# Fitting a minibinder to the helices and strand edge of ZapE

The site on the cell division protein ZapE from Actinomycetes poses a mixed chemical problem. It combines a strand edge with backbone groups available for hydrogen bonding, a hydrophobic patch, and a rim bearing several arginines. A binder has to cover the nonpolar surface while accommodating the polar groups beside it.

Target sequence: MEKSPGKRGRSTLRFLDGPHGALLLGPVGVGKTHLATTLGHIAVRRRIPTLMLRADAMFKRLKASRLDNSTEAEMRRLAQIRLLIIDDFALQPMDATATADFYELVVARHQRASTVLTSNRSPDEWLAIMTDPLLAQSAVDRLTSTAHELVIEGQSYRRRQKPSVDTSPATADHPQ

Starting binder, a 64-residue minibinder: MRIAIRIDRREDGTIVLRLVAINDNGEIVAQLLEAKATPENREEVVERFLERAFDKLELLEEEQ

Computed backbone of the complex, before any changes:
């Protein structure tokens, strides 16, 4: 049951049918996880095999798999799922094992499967928290070359319906 | 130029989602989409907004 482009009769969200992905970038608490979860629900309704997990849980699972010699199977499962959604990527620094595992996953999925990531750091900032600069740069370049990048802005609950023009405060609250 | 999603959460639980174009100075130069969701219809509104947003994004990327 591999990809069947056009069998679902939908023209929207075409990146879910191909190897392109999405990077949902923005500050903590602005709604990135909600948007990623929503993409996952749409994909499942379209019968796209989908897995969503937190980045830290994914790396912990890969580390634990080394204790029972299941790493190859775990990596294969992650590499083959049609849509992989990795939430809260680069929230914490990545040690050498996590950096290498991420690189292997990105290479295996590049041009073959759709990856969605959410992160509070931009791709340029990811390099600073990874431990192997060559692997990190190569992984980031592959991800960004085939992904839609969307900045998610928010935190407006503090605005409380300001009396001024509704759109004017939006640019002042999010440094870019 | 980049495309961004603005999510404004109001105290009454209403969510306003906007798809905007931002220039290199960080200024919004266009609003491409807007949707308002209540707590009751939030899931449906967000799904439709994402479908429309990525359709717009894909069209803009094809025109480059």
């Amino acid at each position: 049951m591999e990809k069947s482009p056009g069998k679902r009769g939908r023209s929207t969200l075409r990146f879910l049918d191909g190897p392109h992905g999405a990077l949902l970038l923005g500050p903590v608490g602005v709604g990135k996880t909600h948007l990623a979860t929503t993409l996952g629900h749409i994909a499942v309704r379209r019968r796209i095999p989908t897995l969503m997990l937190r980045a830290d849980a994914m790396f912990k699972r890969l580390k634990a798999s080394r204790l029972d010699n299941s790493t190859e199977a775990e990596m294969r499962r992650l590499a083959q799922i049609r849509l992989l959604i990795i939430d809260d990527f680069a929230l914490q620094p990545m040690d050498a094992t996590a950096t290498a595992d991420f690189y292997e996953l990105v290479v295996a999925r590049h041009q073959r499967a759709s990856t969605v990531l959410t992160s509070n750091r931009s791709p340029d900032e990811w390099l600073a928290i990874m431990t192997d600069p060559l692997l990190a740069q190569s992984a980031v370049d592959r991800l960004t070359s085939t992904a839609h990048e969307l900045v998610i802005e928010g935190q407006s609950y503090r605005r409380r319906q300001k009396p001024s023009v509704d759109t004017s405060p939006a640019t002042a609250d999010h440094p870019q | 130029m980049r495309i961004a999603i603005r999510i404004d959460r109001r105290e009454d639980g209403t969510i306003v989602l906007r798809l905007v174009a931002i220039n290199d100075n960080g200024e919004i130069v266009a609003q491409l989409l807007e949707a308002k969701a209540t707590p009751e219809n939030r899931e449906e509104v967000v799904e439709r907004f994402l479908e429309r947003a990525f359709d717009k994004l894909e069209l803009l990327e094809e025109e480059q």

The starting binder lays its first strand along the target's strand edge and its helix across the patch. All structures and binding outcomes here are computational estimates, and none has been measured. Each candidate is made from the working design, the best so far, and compared with it.

## 1. R2F and E58Y

Binder R2, on the first strand, rests on target V151. Binder E58, on the helix, forms a salt bridge with target R14 and touches H148. Following both replacements, the target is predicted to be bound less well. F2 keeps the V151 contact, while Y58 lies against R14 without pairing charges or reaching H148. Either replacement could be responsible.

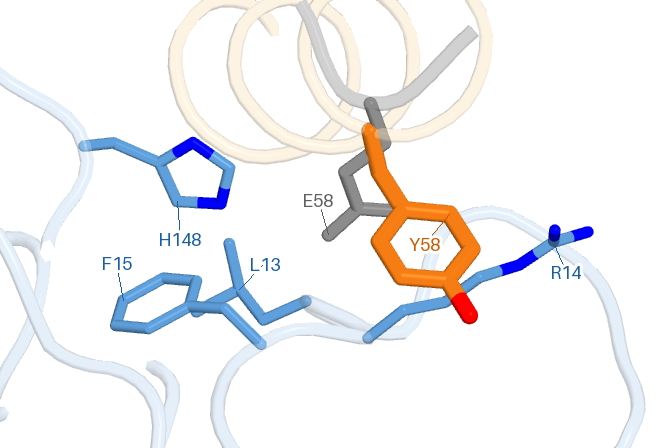
E58Y near target R14 and H148, with the old side chain gray, the new one orange and target residues blue. In every panel, a dashed line is a polar contact in that particular model; the text follows the consensus of the predictions, so the two can differ.

## 2. E51R and E58G

On the binder helix, E51 touches target T12 and L13 and pairs with R46, while E58 pairs with target R14. In the model, this variant engages the target far less strongly, and its pose shifts. R51 meets target I42 but sits near the positive R45, and G58 only grazes H148. Charge repulsion and glycine's poor helix propensity may both contribute.

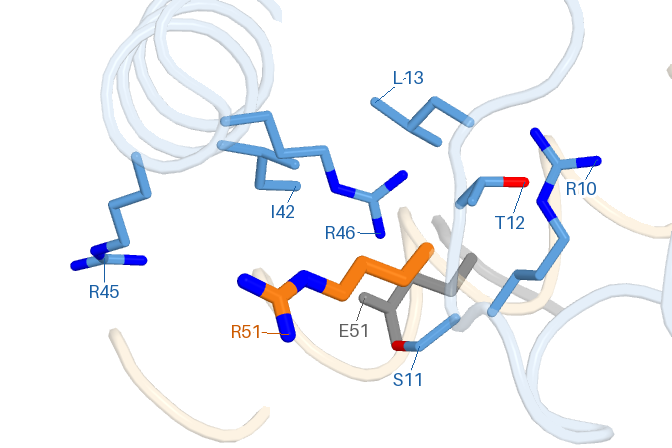
E51R near target I42, R45 and R46.

## 3. I5Y and I7V

Both binder isoleucines hydrogen-bond through their backbones to the target's strand edge and contact its L35 and I152. According to the structural model, the replacements leave binding about the same. The pose shifts and V7 loses its side-chain contacts, but Y5 keeps its packing. Both retain their backbone bonds, which may explain the tolerance.

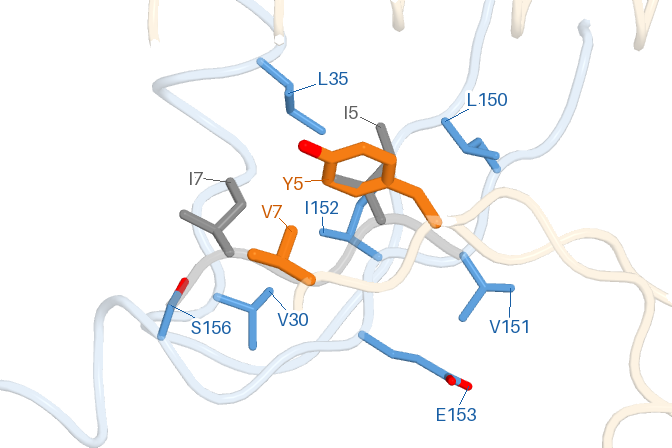
I5Y and I7V near target L35, V151, I152 and E153.

## 4. E51I

Binder E51 bridges to target R46 beside T12 and L13. Per the model, E51I probably leaves recognition intact. Isoleucine keeps T12 and L13 and adds target I42, so nonpolar contact may offset the lost salt bridge.

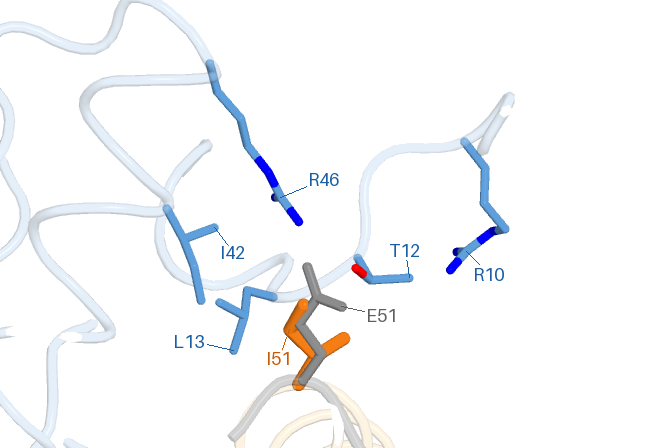
E51I among target T12, L13, I42 and R46.

## 5. D8F and L19N

Binder D8, on the first strand, has no lasting target contact, and L19, on the second, grazes target L150. Next to the working design, the variant is predicted to bind worse. F8 gains target Q155, N19 makes no steady contact, and binder I5 loses target I152. The polar asparagine may unsettle the binder's own packing, though its effect is not isolated.

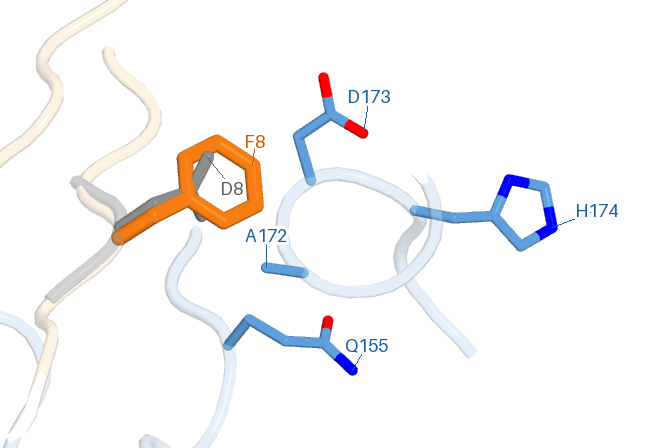
D8F near target Q155, with the old binder laid onto the new pose.

## 6. E47D

Binder E47 lies against T38 and I42 on a target helix and pairs with R45. Following E47D, weaker binding is expected. Aspartate keeps all three partners, so its own contacts do not explain the result. The shorter side chain may strain the fit, since binder I7, R42 and E51 each lose a contact.

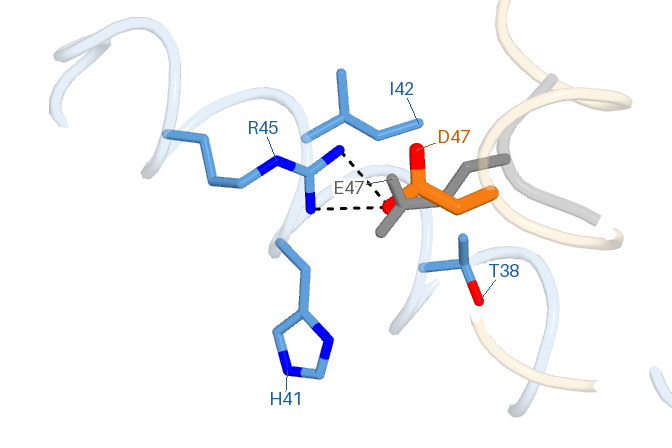
E47D facing target T38, I42 and R45.

## 7. R18Q and L57A

Binder R18, on the second strand, pairs with target D166, and L57, on the helix, covers target H148 and L150. The variant engages the target less strongly in the model. Q18 loses the salt bridge and A57 scarcely reaches H148. Either loss could matter.

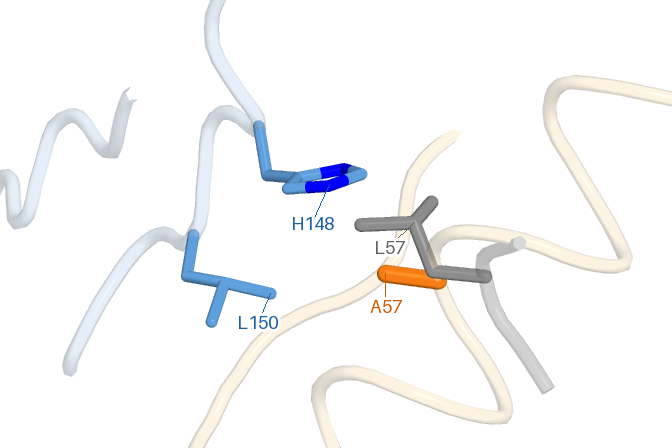
L57A beside target H148 and L150.

## 8. R9L and E47W

Binder R9, on the first strand, brushes target Y157, and E47 pairs with target R45. According to the structural model, these replacements greatly decrease binding. L9 has no steady contact, while W47 spreads over target T38, H41, I42 and R45 in a shifted pose. A bulky, uncharged ring may fit poorly here, though R9L could share the blame.

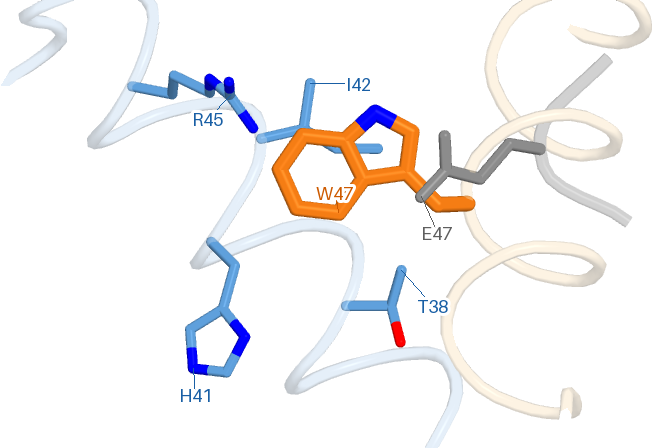
W47 replacing E47 against target T38, H41, I42 and R45.

## 9. R10K and F54L

Binder R10, on the first strand, has no stable partner. F54, on the helix, nestles among target L13, F15, A22, L39, H148 and L150. Per the model, the pair probably impairs recognition severely. K10 also lacks a partner, and L54 retains only L13 and F15. An underfilled pocket is the likelier cause, although both residues change together.

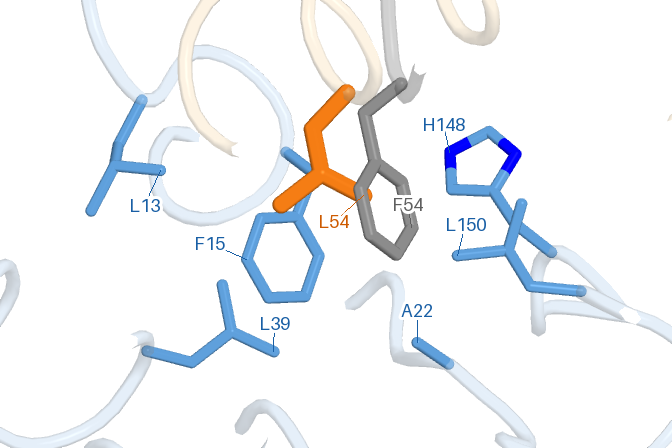
F54L among target L13, F15, A22, L39, H148 and L150.

## 10. L50V and L57A

On the binder helix, L50 contacts target L35, T38 and L39, and L57 contacts target H148 and L150. Next to the working design, this variant is predicted to bind worse. The pose shifts, V50 trades L35 for I42, and A57 loses both partners. Shortening the two leucines probably loosens the hydrophobic face.

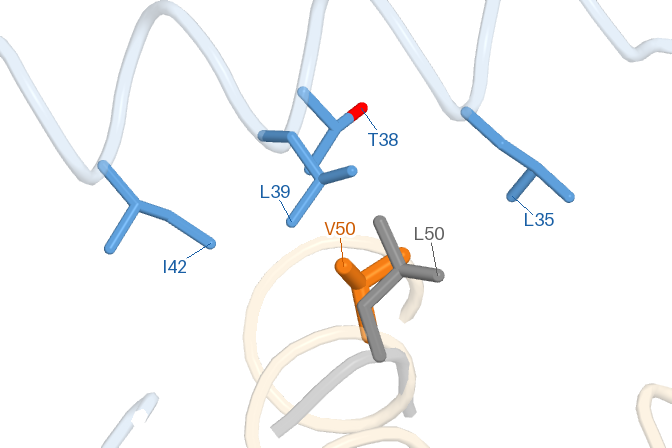
L50V near target L35, T38, L39 and I42.

## 11. R10F

Binder R10 makes no sustained contact with the target. Following R10F, the target is predicted to be bound better, and this becomes the working design. F10 only brushes target Y157, but binder R9 gains a backbone hydrogen bond with target Q155, while binder R6 loses its salt bridge to target E153. Phenylalanine favors strands and may help extend the pairing.

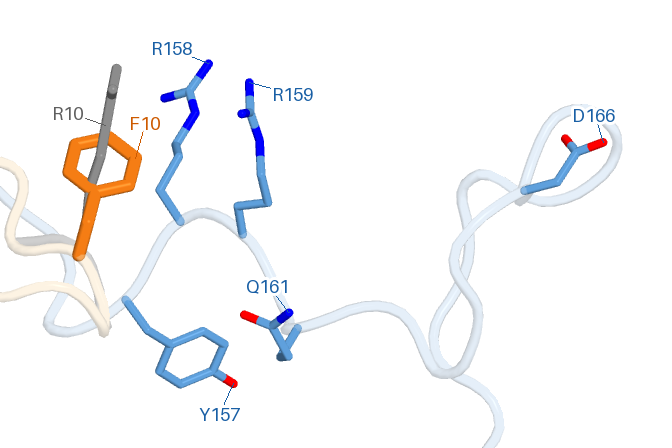
R10F near target Y157, R158 and R159.

## 12. F54L

Binder F54 still occupies the target pocket, and this time it alone is replaced. The F54L variant engages the target far less strongly in the model. Leucine reaches target L13, F15 and L39 but loses A22, H148 and L150. Hydrophobicity alone seems insufficient without the ring's size and shape.

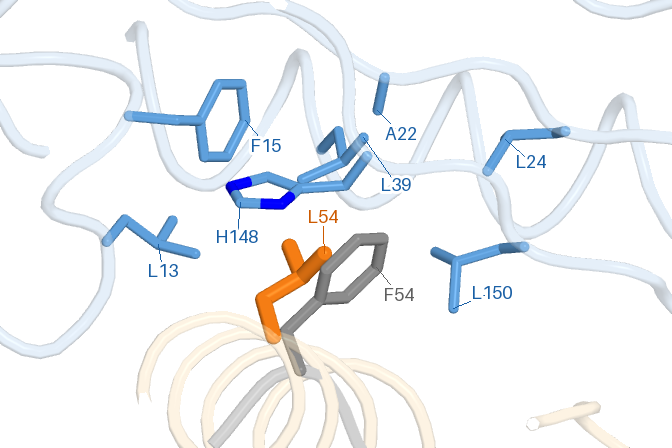
F54L in the pocket lined by target F15, A22, L39 and L150.

## 13. E11D and E61R

Binder E11, in the loop after the first strand, grazes target Y157, R159 and R160. E61, on the helix, hydrogen-bonds to target H148. According to the structural model, the replacements increase binding, and both join R10F in the working design.

D11 hydrogen-bonds to the target backbone at Y157 and R159 and rests on R158. R61 bonds to the backbone of target A147 and lies against H148. Binder I3 also gains a backbone bond with target V151, and binder R6 regains target E153. Firmer anchoring at both ends of the interface is plausible, but neither replacement can be credited alone.

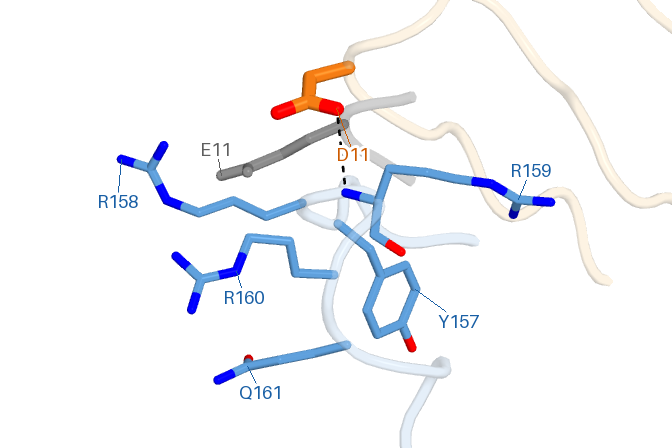
E11D beside target Y157, R158 and R159.

## 14. E51I

Binder E51 now touches target I42 and still pairs with R46. Per the model, E51I probably leaves recognition unchanged, so it is not kept. Isoleucine retains only I42, again suggesting that this salt bridge is dispensable.

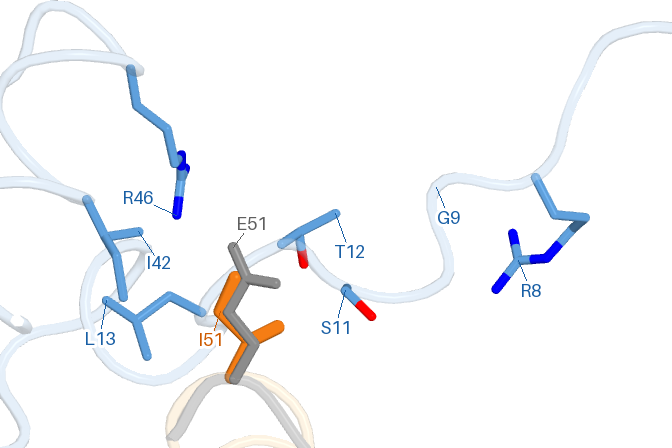
E51I near target I42 and R46.

## 15. L57V

Binder L57 covers target H148 and L150. Next to the working design, L57V is predicted to bind about equally well. Valine keeps H148 and gives up L150, so partial coverage appears sufficient here.

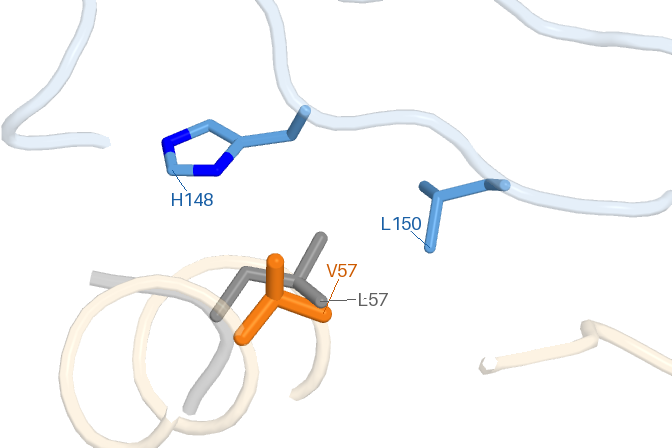
L57V beside target H148 and L150.

## 16. V46T and D55N

On the binder helix, V46 touches target T38, and D55 hydrogen-bonds to target S11 and the T12 backbone. Following both replacements, similar binding is expected. T46 makes only glancing contacts, while N55 bonds to the backbone of target T12 and R14. The exchanged polar contacts may be roughly equivalent.

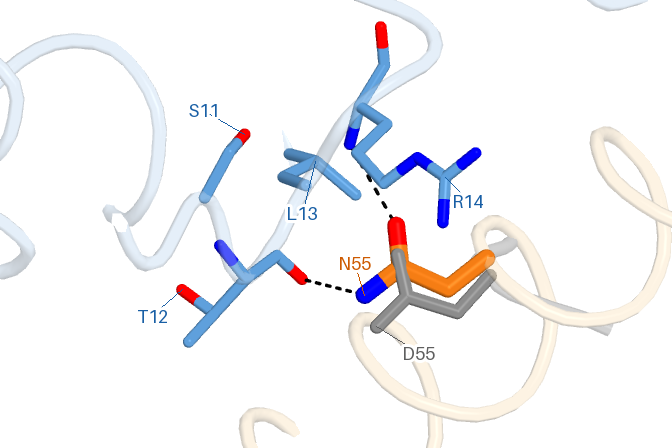
D55N along target S11, T12, L13 and R14.

## 17. L59E

Binder L59, on the helix, has no regular target contact. In the model, the L59E variant engages the target about as strongly as the working design. Glutamate just brushes target R14 without a salt bridge, probably too loosely to help.

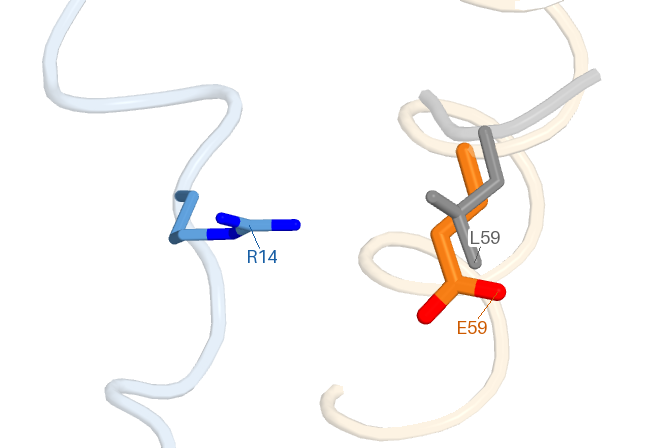
L59E near target R14.

## 18. D8S and R18Q

Binder D8 now rests on target Y157, and R18 no longer has a steady partner. According to the structural model, the replacements leave binding essentially unaffected. S8 keeps Y157 and Q18 stays unpaired, suggesting that neither original charge is needed in this pose.

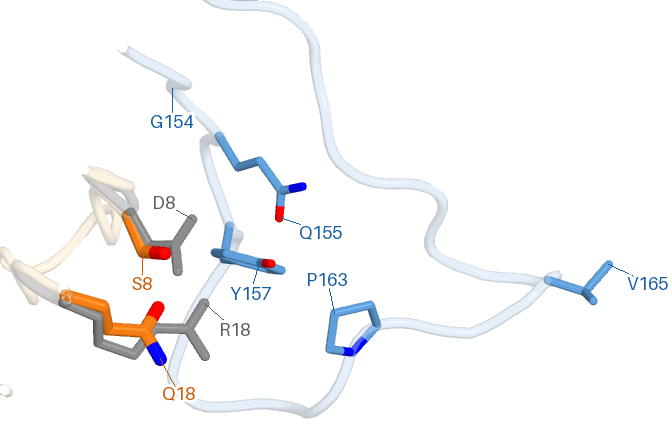
D8S and R18Q, shown with target G154, Q155, Y157, P163 and V165.

## 19. E58M

Binder E58 now touches target F15 and hydrogen-bonds to H20 and H148. Per the model, E58M probably preserves recognition and is not adopted. Methionine contacts all three, so packing may substitute for the hydrogen bonds.

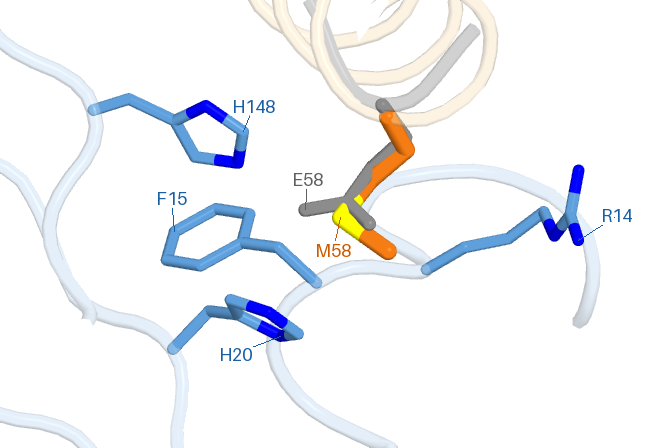
E58M among target R14, F15, H20 and H148.

## The final design and what the target wants

The best design overall comes from candidate 13 and carries R10F, E11D and E61R. It is predicted to bind far better than the start, with a confidently modelled interface.

Final binder: MRIAIRIDRFDDGTIVLRLVAINDNGEIVAQLLEAKATPENREEVVERFLERAFDKLELLREEQ

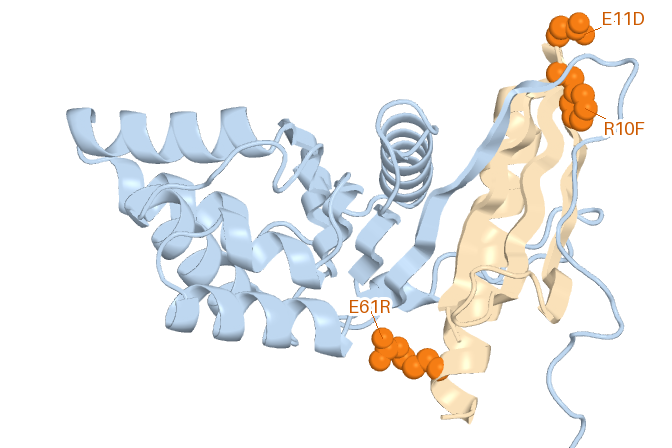
The final complex, with the target pale blue, the binder pale orange and side chains that differ from the start as orange spheres.

The predictions favor extended backbone pairing from binder I3, I5, I7, R9 and D11 to target V151 through Y157. Positions 5 and 7 tolerate some variation among hydrophobic side chains. Phenylalanine at 10 is favored, as is the combination of aspartate at 11 and arginine at 61, both reaching the target backbone.

On the binder helix, the clearest predicted need is the ring of F54, filling the pocket around target F15, A22, L39 and L150. Leucine at 50 and leucine or valine at 57 flank it. Glutamate suits position 47, opposite target R45, while 51 and 58 accept either glutamate or a nonpolar side chain, isoleucine and methionine respectively.

The predictions argue against F54L and E47D individually. Tryptophan at 47, arginine at 51, valine at 50, alanine at 57, and glycine or tyrosine at 58 also warrant caution, though each appears only alongside another replacement.